The target was the bacterial transcriptional regulator AbiEi, the antitoxin of a type IV toxin-antitoxin system.

Target sequence: MTESIENKILAKIKKNRRGRIFFVDDFIAVAVAKTVNKTLERLATKGELTRIARGIYTRPEMSKLLGQPLTPSTEVIAKAIAKRDRARILPTGTYALNMLGLSTQVPMNVVYLTDGAARKIQLGKRSILFKKTTPKNLAVEGELTGLAIQALRVLEKDKVTEEQEQKIIEFLKKEKPEVLARDIALAPEWIRQIMRKALPLKP

Starting minibinder sequence: MKLTEKEVKELIKEAFEKYKKDDSLWAIYAAIMYLYQIADLMKELGYDTSLLEKYIKEERKKRYKKFFKKK

All structures and binding outcomes described here were predicted by computer, not measured.

The first design placed p.Trp26Tyr in the binder's second helix and, in terms of predicted binding, was neither a gain nor a loss relative to the starting baseline. The tryptophan had rested against target Glu75 and Lys79, whereas the tyrosine met target Met99 and Glu143. The smaller aromatic ring apparently traded one patch for a comparable one. The mutation was not kept.

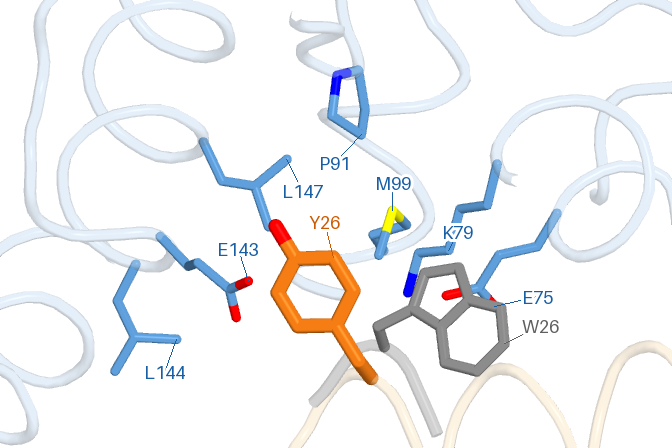
The binder's p.Trp26Tyr is shown with target Glu75, Lys79, Met99 and Glu143, with the old side chain gray, the new one orange and target residues blue. Throughout, dashed lines are the polar contacts of just the one model drawn; the description keeps to bonds found in a majority of the models.

Against the baseline, p.Leu41Gln in the second helix likely tied on modelled binding. Leucine's packing against target Leu66 and Gln68 gave way to a hydrogen bond with the backbone of target Pro69, and binder Trp26 picked up target Met99. These gains may have offset the lost nonpolar contact. Leucine stayed.

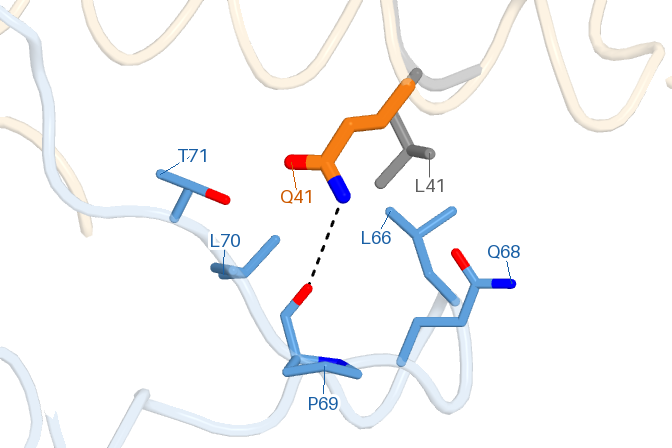
The binder's p.Leu41Gln is shown with target Leu66, Gln68 and Pro69.

After p.Lys69Asn in the third helix, predicted affinity was about the same, and the baseline stood. The lysine had no lasting partner and the asparagine only grazed target Lys174, so little seemed to be at stake.

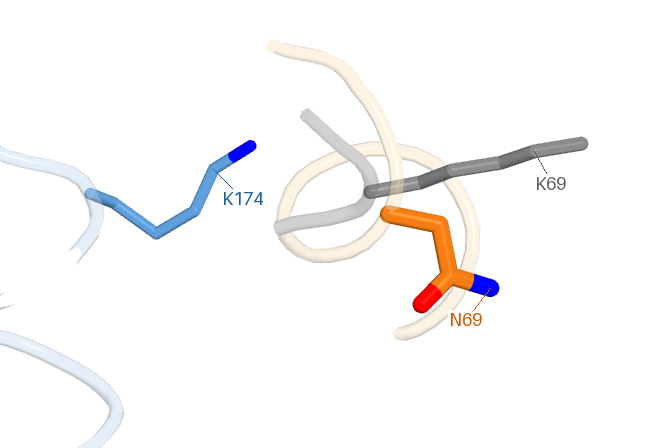
The binder's p.Lys69Asn is shown with target Lys174.

Predicted affinity following p.Leu25Glu, in the second helix, decreased sharply from the baseline. The leucine had leaned on target Met99, but the glutamate found no stable contact. Binder Tyr29 and Arg60 also lost hydrogen bonds to target Asn98, although Arg60 gained one to the backbone of target Ser103. A charge is costly to strip of water, which probably made glutamate a poor match for this nonpolar surface. It was discarded.

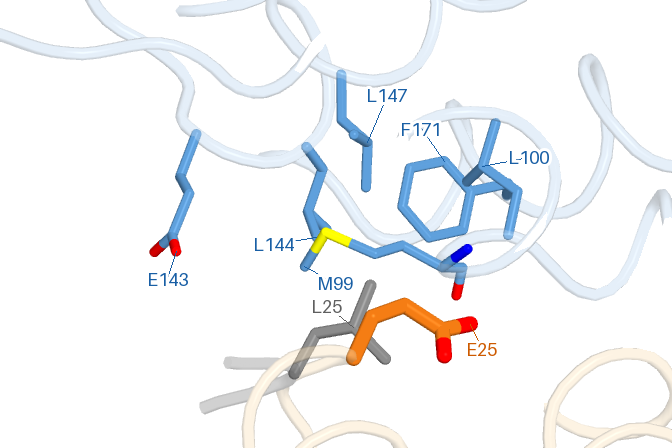
The binder's p.Leu25Glu is shown with target Met99, Leu144 and Phe171.

In terms of predicted binding, p.Leu25Gln at the same position was a step backward from the baseline. The glutamine lay against target Phe171 instead of Met99. Binder Tyr29 lost its hold on target Asn98, and binder Arg60 again exchanged a bond to Asn98 for one to the target's Ser103 backbone. Since a neutral amide also fell short, charge alone seemed not to be the problem. Leucine was retained.

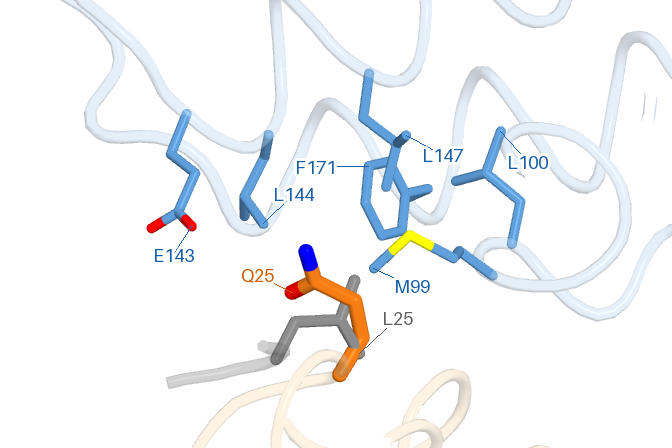
The binder's p.Leu25Gln is shown with target Met99, Leu144 and Phe171.

The next design, p.Glu7Asp in the first helix, likely drew level with the baseline on computed binding. Both acidic side chains touched target Leu65, so the shorter one preserved that contact. Elsewhere, binder Gln37 added packing against target Ser73 and hydrogen bonds to the backbone of target Pro72 and Thr74, without evident benefit. The mutation was left behind.

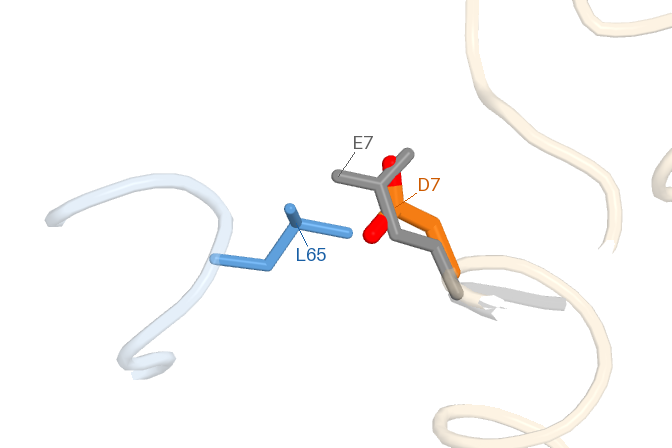
The binder's p.Glu7Asp is shown with target Leu65.

After p.Leu25Lys, back in the second helix, modelled affinity was far lower than the baseline's. The lysine left target Met99, lay against target Leu144, hydrogen bonded to the backbone of target Lys174 and formed a salt bridge with target Glu175. Despite these new partners, binder Tyr29 and Arg60 lost hydrogen bonds to target Asn98, as they had with glutamate and glutamine. The shared pattern suggested that a nonpolar residue at position 25 helped seat this part of the binder, and leucine again stayed.

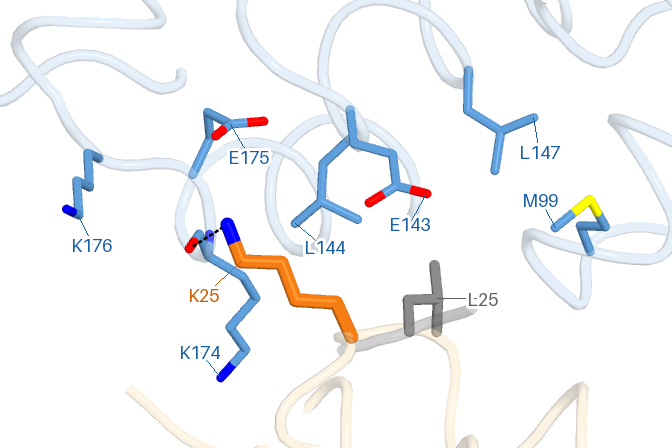
The binder's p.Leu25Lys is shown with target Met99, Leu144, Lys174 and Glu175.

With the baseline as reference, expected affinity was roughly maintained following p.Arg60Asn in the third helix. Arginine had hydrogen bonded to the side chain and backbone of target Asn98, while the shorter asparagine made no persistent contact. Binder Gln37 gained contacts along target Pro72 to Thr74, so either these compensated or the arginine's bonds mattered little. The baseline was unchanged.

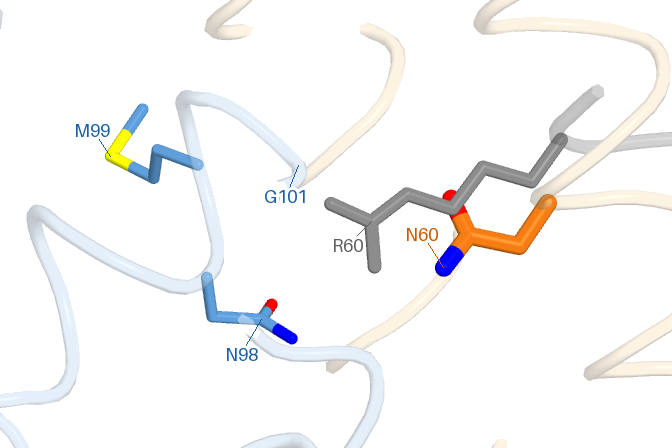
The binder's p.Arg60Asn is shown with target Asn98, Met99 and Gly101.

In terms of predicted binding, p.Phe68Leu in the third helix was an improvement over the baseline. Phenylalanine had contacted target Phe171, and leucine kept that partner while also reaching target Glu170. Further packing appeared between binder Tyr64 and target Phe171, binder Arg60 and target Asn98, and binder Gln37 and target Arg126. The smaller, still hydrophobic side chain may have let the helix settle more snugly. This design became the baseline.

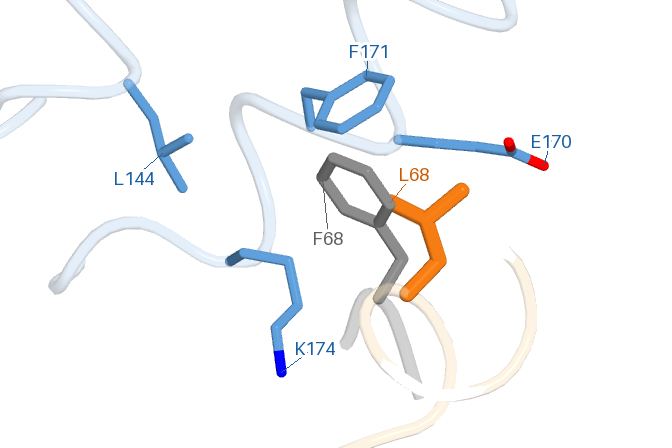
The binder's p.Phe68Leu is shown with target Glu170 and Phe171.

Against that new baseline, the neighbouring p.Phe67Tyr likely tied on predicted binding. Tyrosine preserved the packing against target Phe171 and Lys174 and the hydrogen bond from its own backbone to Lys174, but gave up target Leu144. The ring seemed to do much the same job with or without a hydroxyl, and phenylalanine remained.

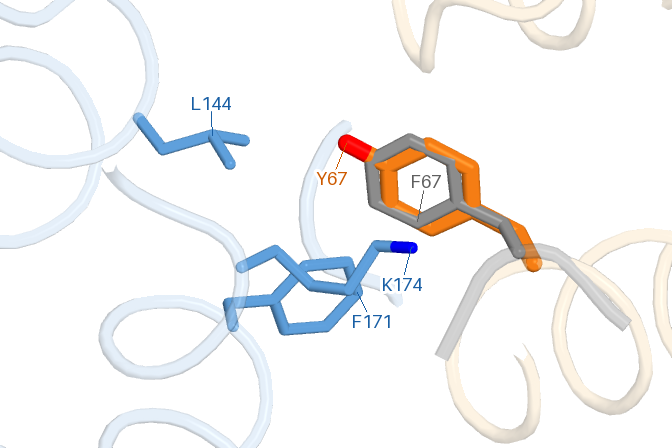
The binder's p.Phe67Tyr is shown with target Leu144, Phe171 and Lys174.

After p.Arg60Ile in the third helix, computed affinity was lower than the baseline's. Isoleucine surrendered arginine's hydrogen bonds and packing with target Asn98 and only brushed target Val106. Among other shifts, binder Leu68 lost target Glu170 and binder Gln37 lost target Arg126. Asparagine had shed the same hydrogen bonds without penalty, albeit on the earlier baseline, so the likelier trouble was a branched, nonpolar side chain at a polar site. The mutation was dropped.

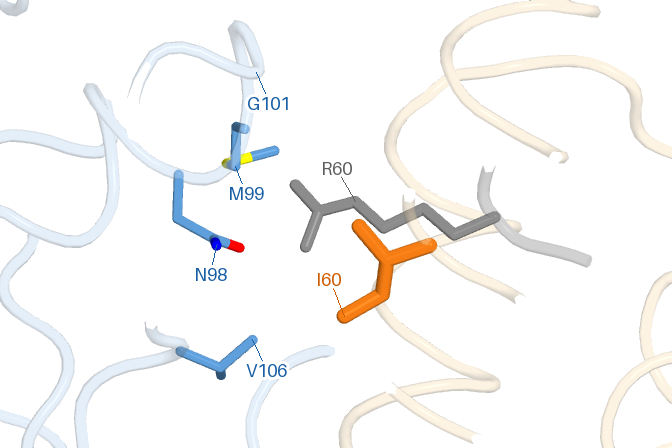
The binder's p.Arg60Ile is shown with target Asn98 and Val106.

Predicted affinity held near the baseline following p.Lys71Arg at the binder's C-terminus. Both positively charged residues merely skimmed target Lys174, consistent with a position at the fringe of the interface. Lysine was kept.

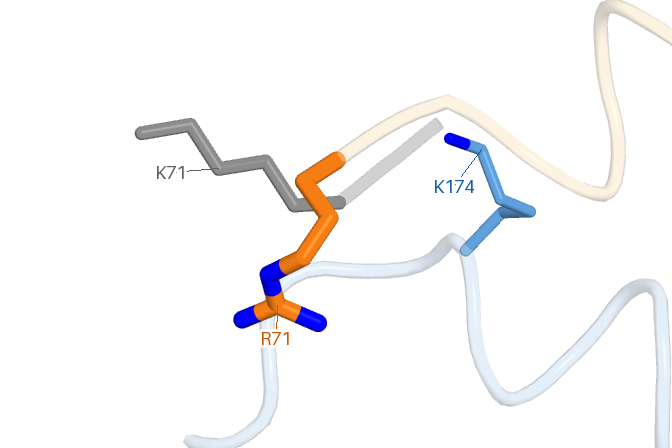
The binder's p.Lys71Arg is shown with target Lys174.

For modelled binding, p.Tyr34Met in the second helix brought neither a clear gain nor a clear loss, and the baseline stood. The tyrosine ring had lain against target Leu70, whereas methionine had no consistent partner. That ring contact therefore appeared dispensable.

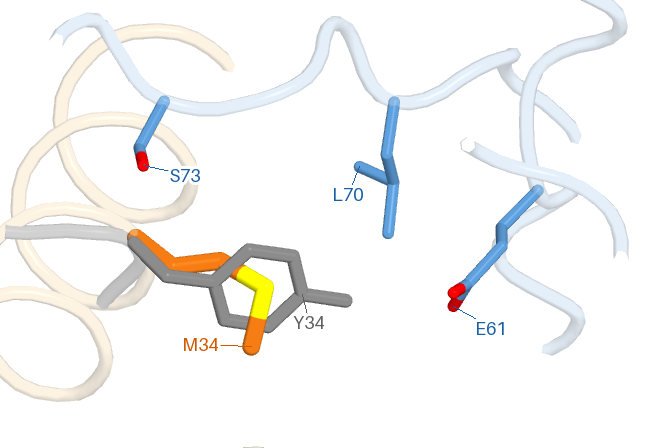
The binder's p.Tyr34Met is shown with target Glu61, Leu70 and Ser73.

Set against the baseline, p.Tyr34Leu likely tied on predicted binding too. Leucine also let go of target Leu70 and made only glancing contact with target Thr71 and Ser73, further suggesting that this position did not need an aromatic ring. Tyrosine was carried forward.

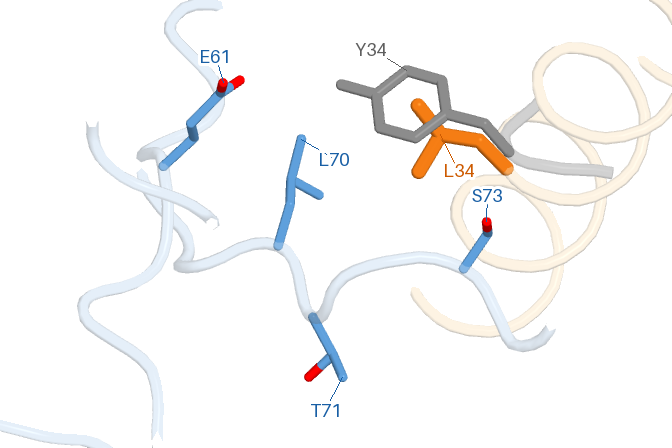
The binder's p.Tyr34Leu is shown with target Leu70, Thr71 and Ser73.

After p.Tyr64Leu in the third helix, predicted affinity was higher than the baseline's. Tyrosine had pressed against target Met99 and Phe171 and hydrogen bonded to the Met99 backbone. Leucine only lightly touched target Asn98, Met99, Gly101 and Phe171, so its own contacts did not explain the gain. Elsewhere, binder Leu25 shifted from target Leu144, its partner in this baseline, back to Met99. Hydrogen bonds formed from binder Tyr29 to the target's Asn98 backbone and from binder Tyr34 to target Glu61, while binder Glu7 and Tyr29 lost packing against target Leu65 and Glu75, respectively. Removing the bulky ring may have eased the overall fit. The mutation was kept.

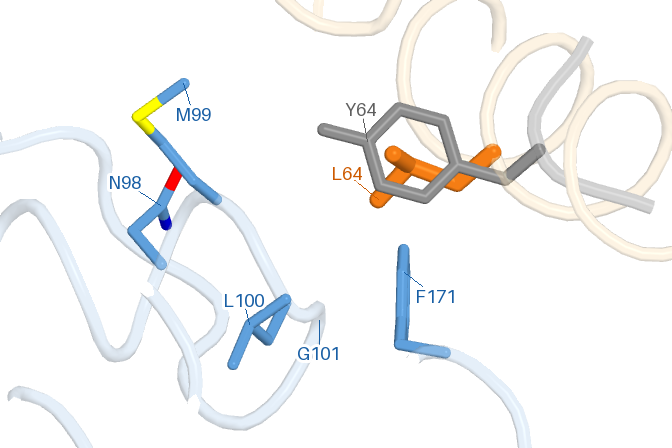
The binder's p.Tyr64Leu is shown with target Asn98, Met99, Gly101 and Phe171.

The best design overall combined p.Phe68Leu and p.Tyr64Leu. It was predicted to bind far better than the starting minibinder, and its interface was modelled with confidence.

Final sequence: MKLTEKEVKELIKEAFEKYKKDDSLWAIYAAIMYLYQIADLMKELGYDTSLLEKYIKEERKKRLKKFLKKK

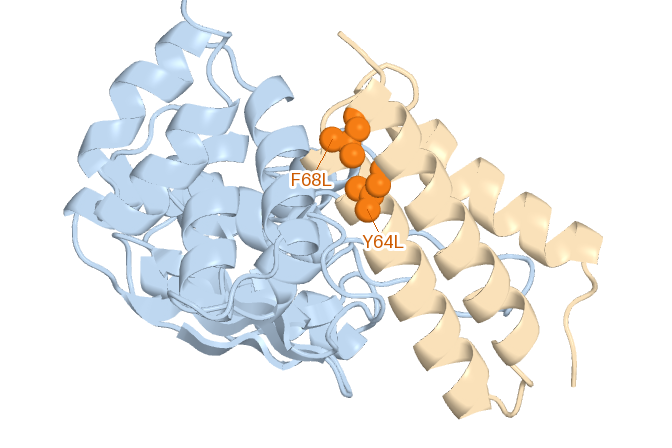
The whole final complex is shown with the target pale blue, the binder pale orange and the side chains of p.Tyr64Leu and p.Phe68Leu as orange spheres.

Taken together, the predictions favored a binder that met the target's nonpolar surface around Met99, Leu144 and Phe171 with hydrophobic side chains of suitable size. That meant leucine at binder position 25, leucine in place of the original aromatics at 64 and 68, and either phenylalanine or tyrosine at 67. The modelled interface also rested on residues that were never varied: binder Tyr29 bonded to target Asn98, binder Gln37 bonded to the target backbone at Thr71, Pro72 and Thr74, and binder Lys18 and Asp40 formed salt bridges with target Glu61 and Arg126. Likewise untested, binder Leu11, Ile38, Met42 and Leu45 covered the target loop bearing Leu65, Leu66 and Leu70.

Binder positions 7, 26, 34, 41, 69 and 71 tolerated the substitutions tried without profiting from them, and position 60 accepted polar arginine or asparagine. The predictions disfavored isoleucine at 60 and a polar residue at 25, above all a charged one, even when it brought a new salt bridge.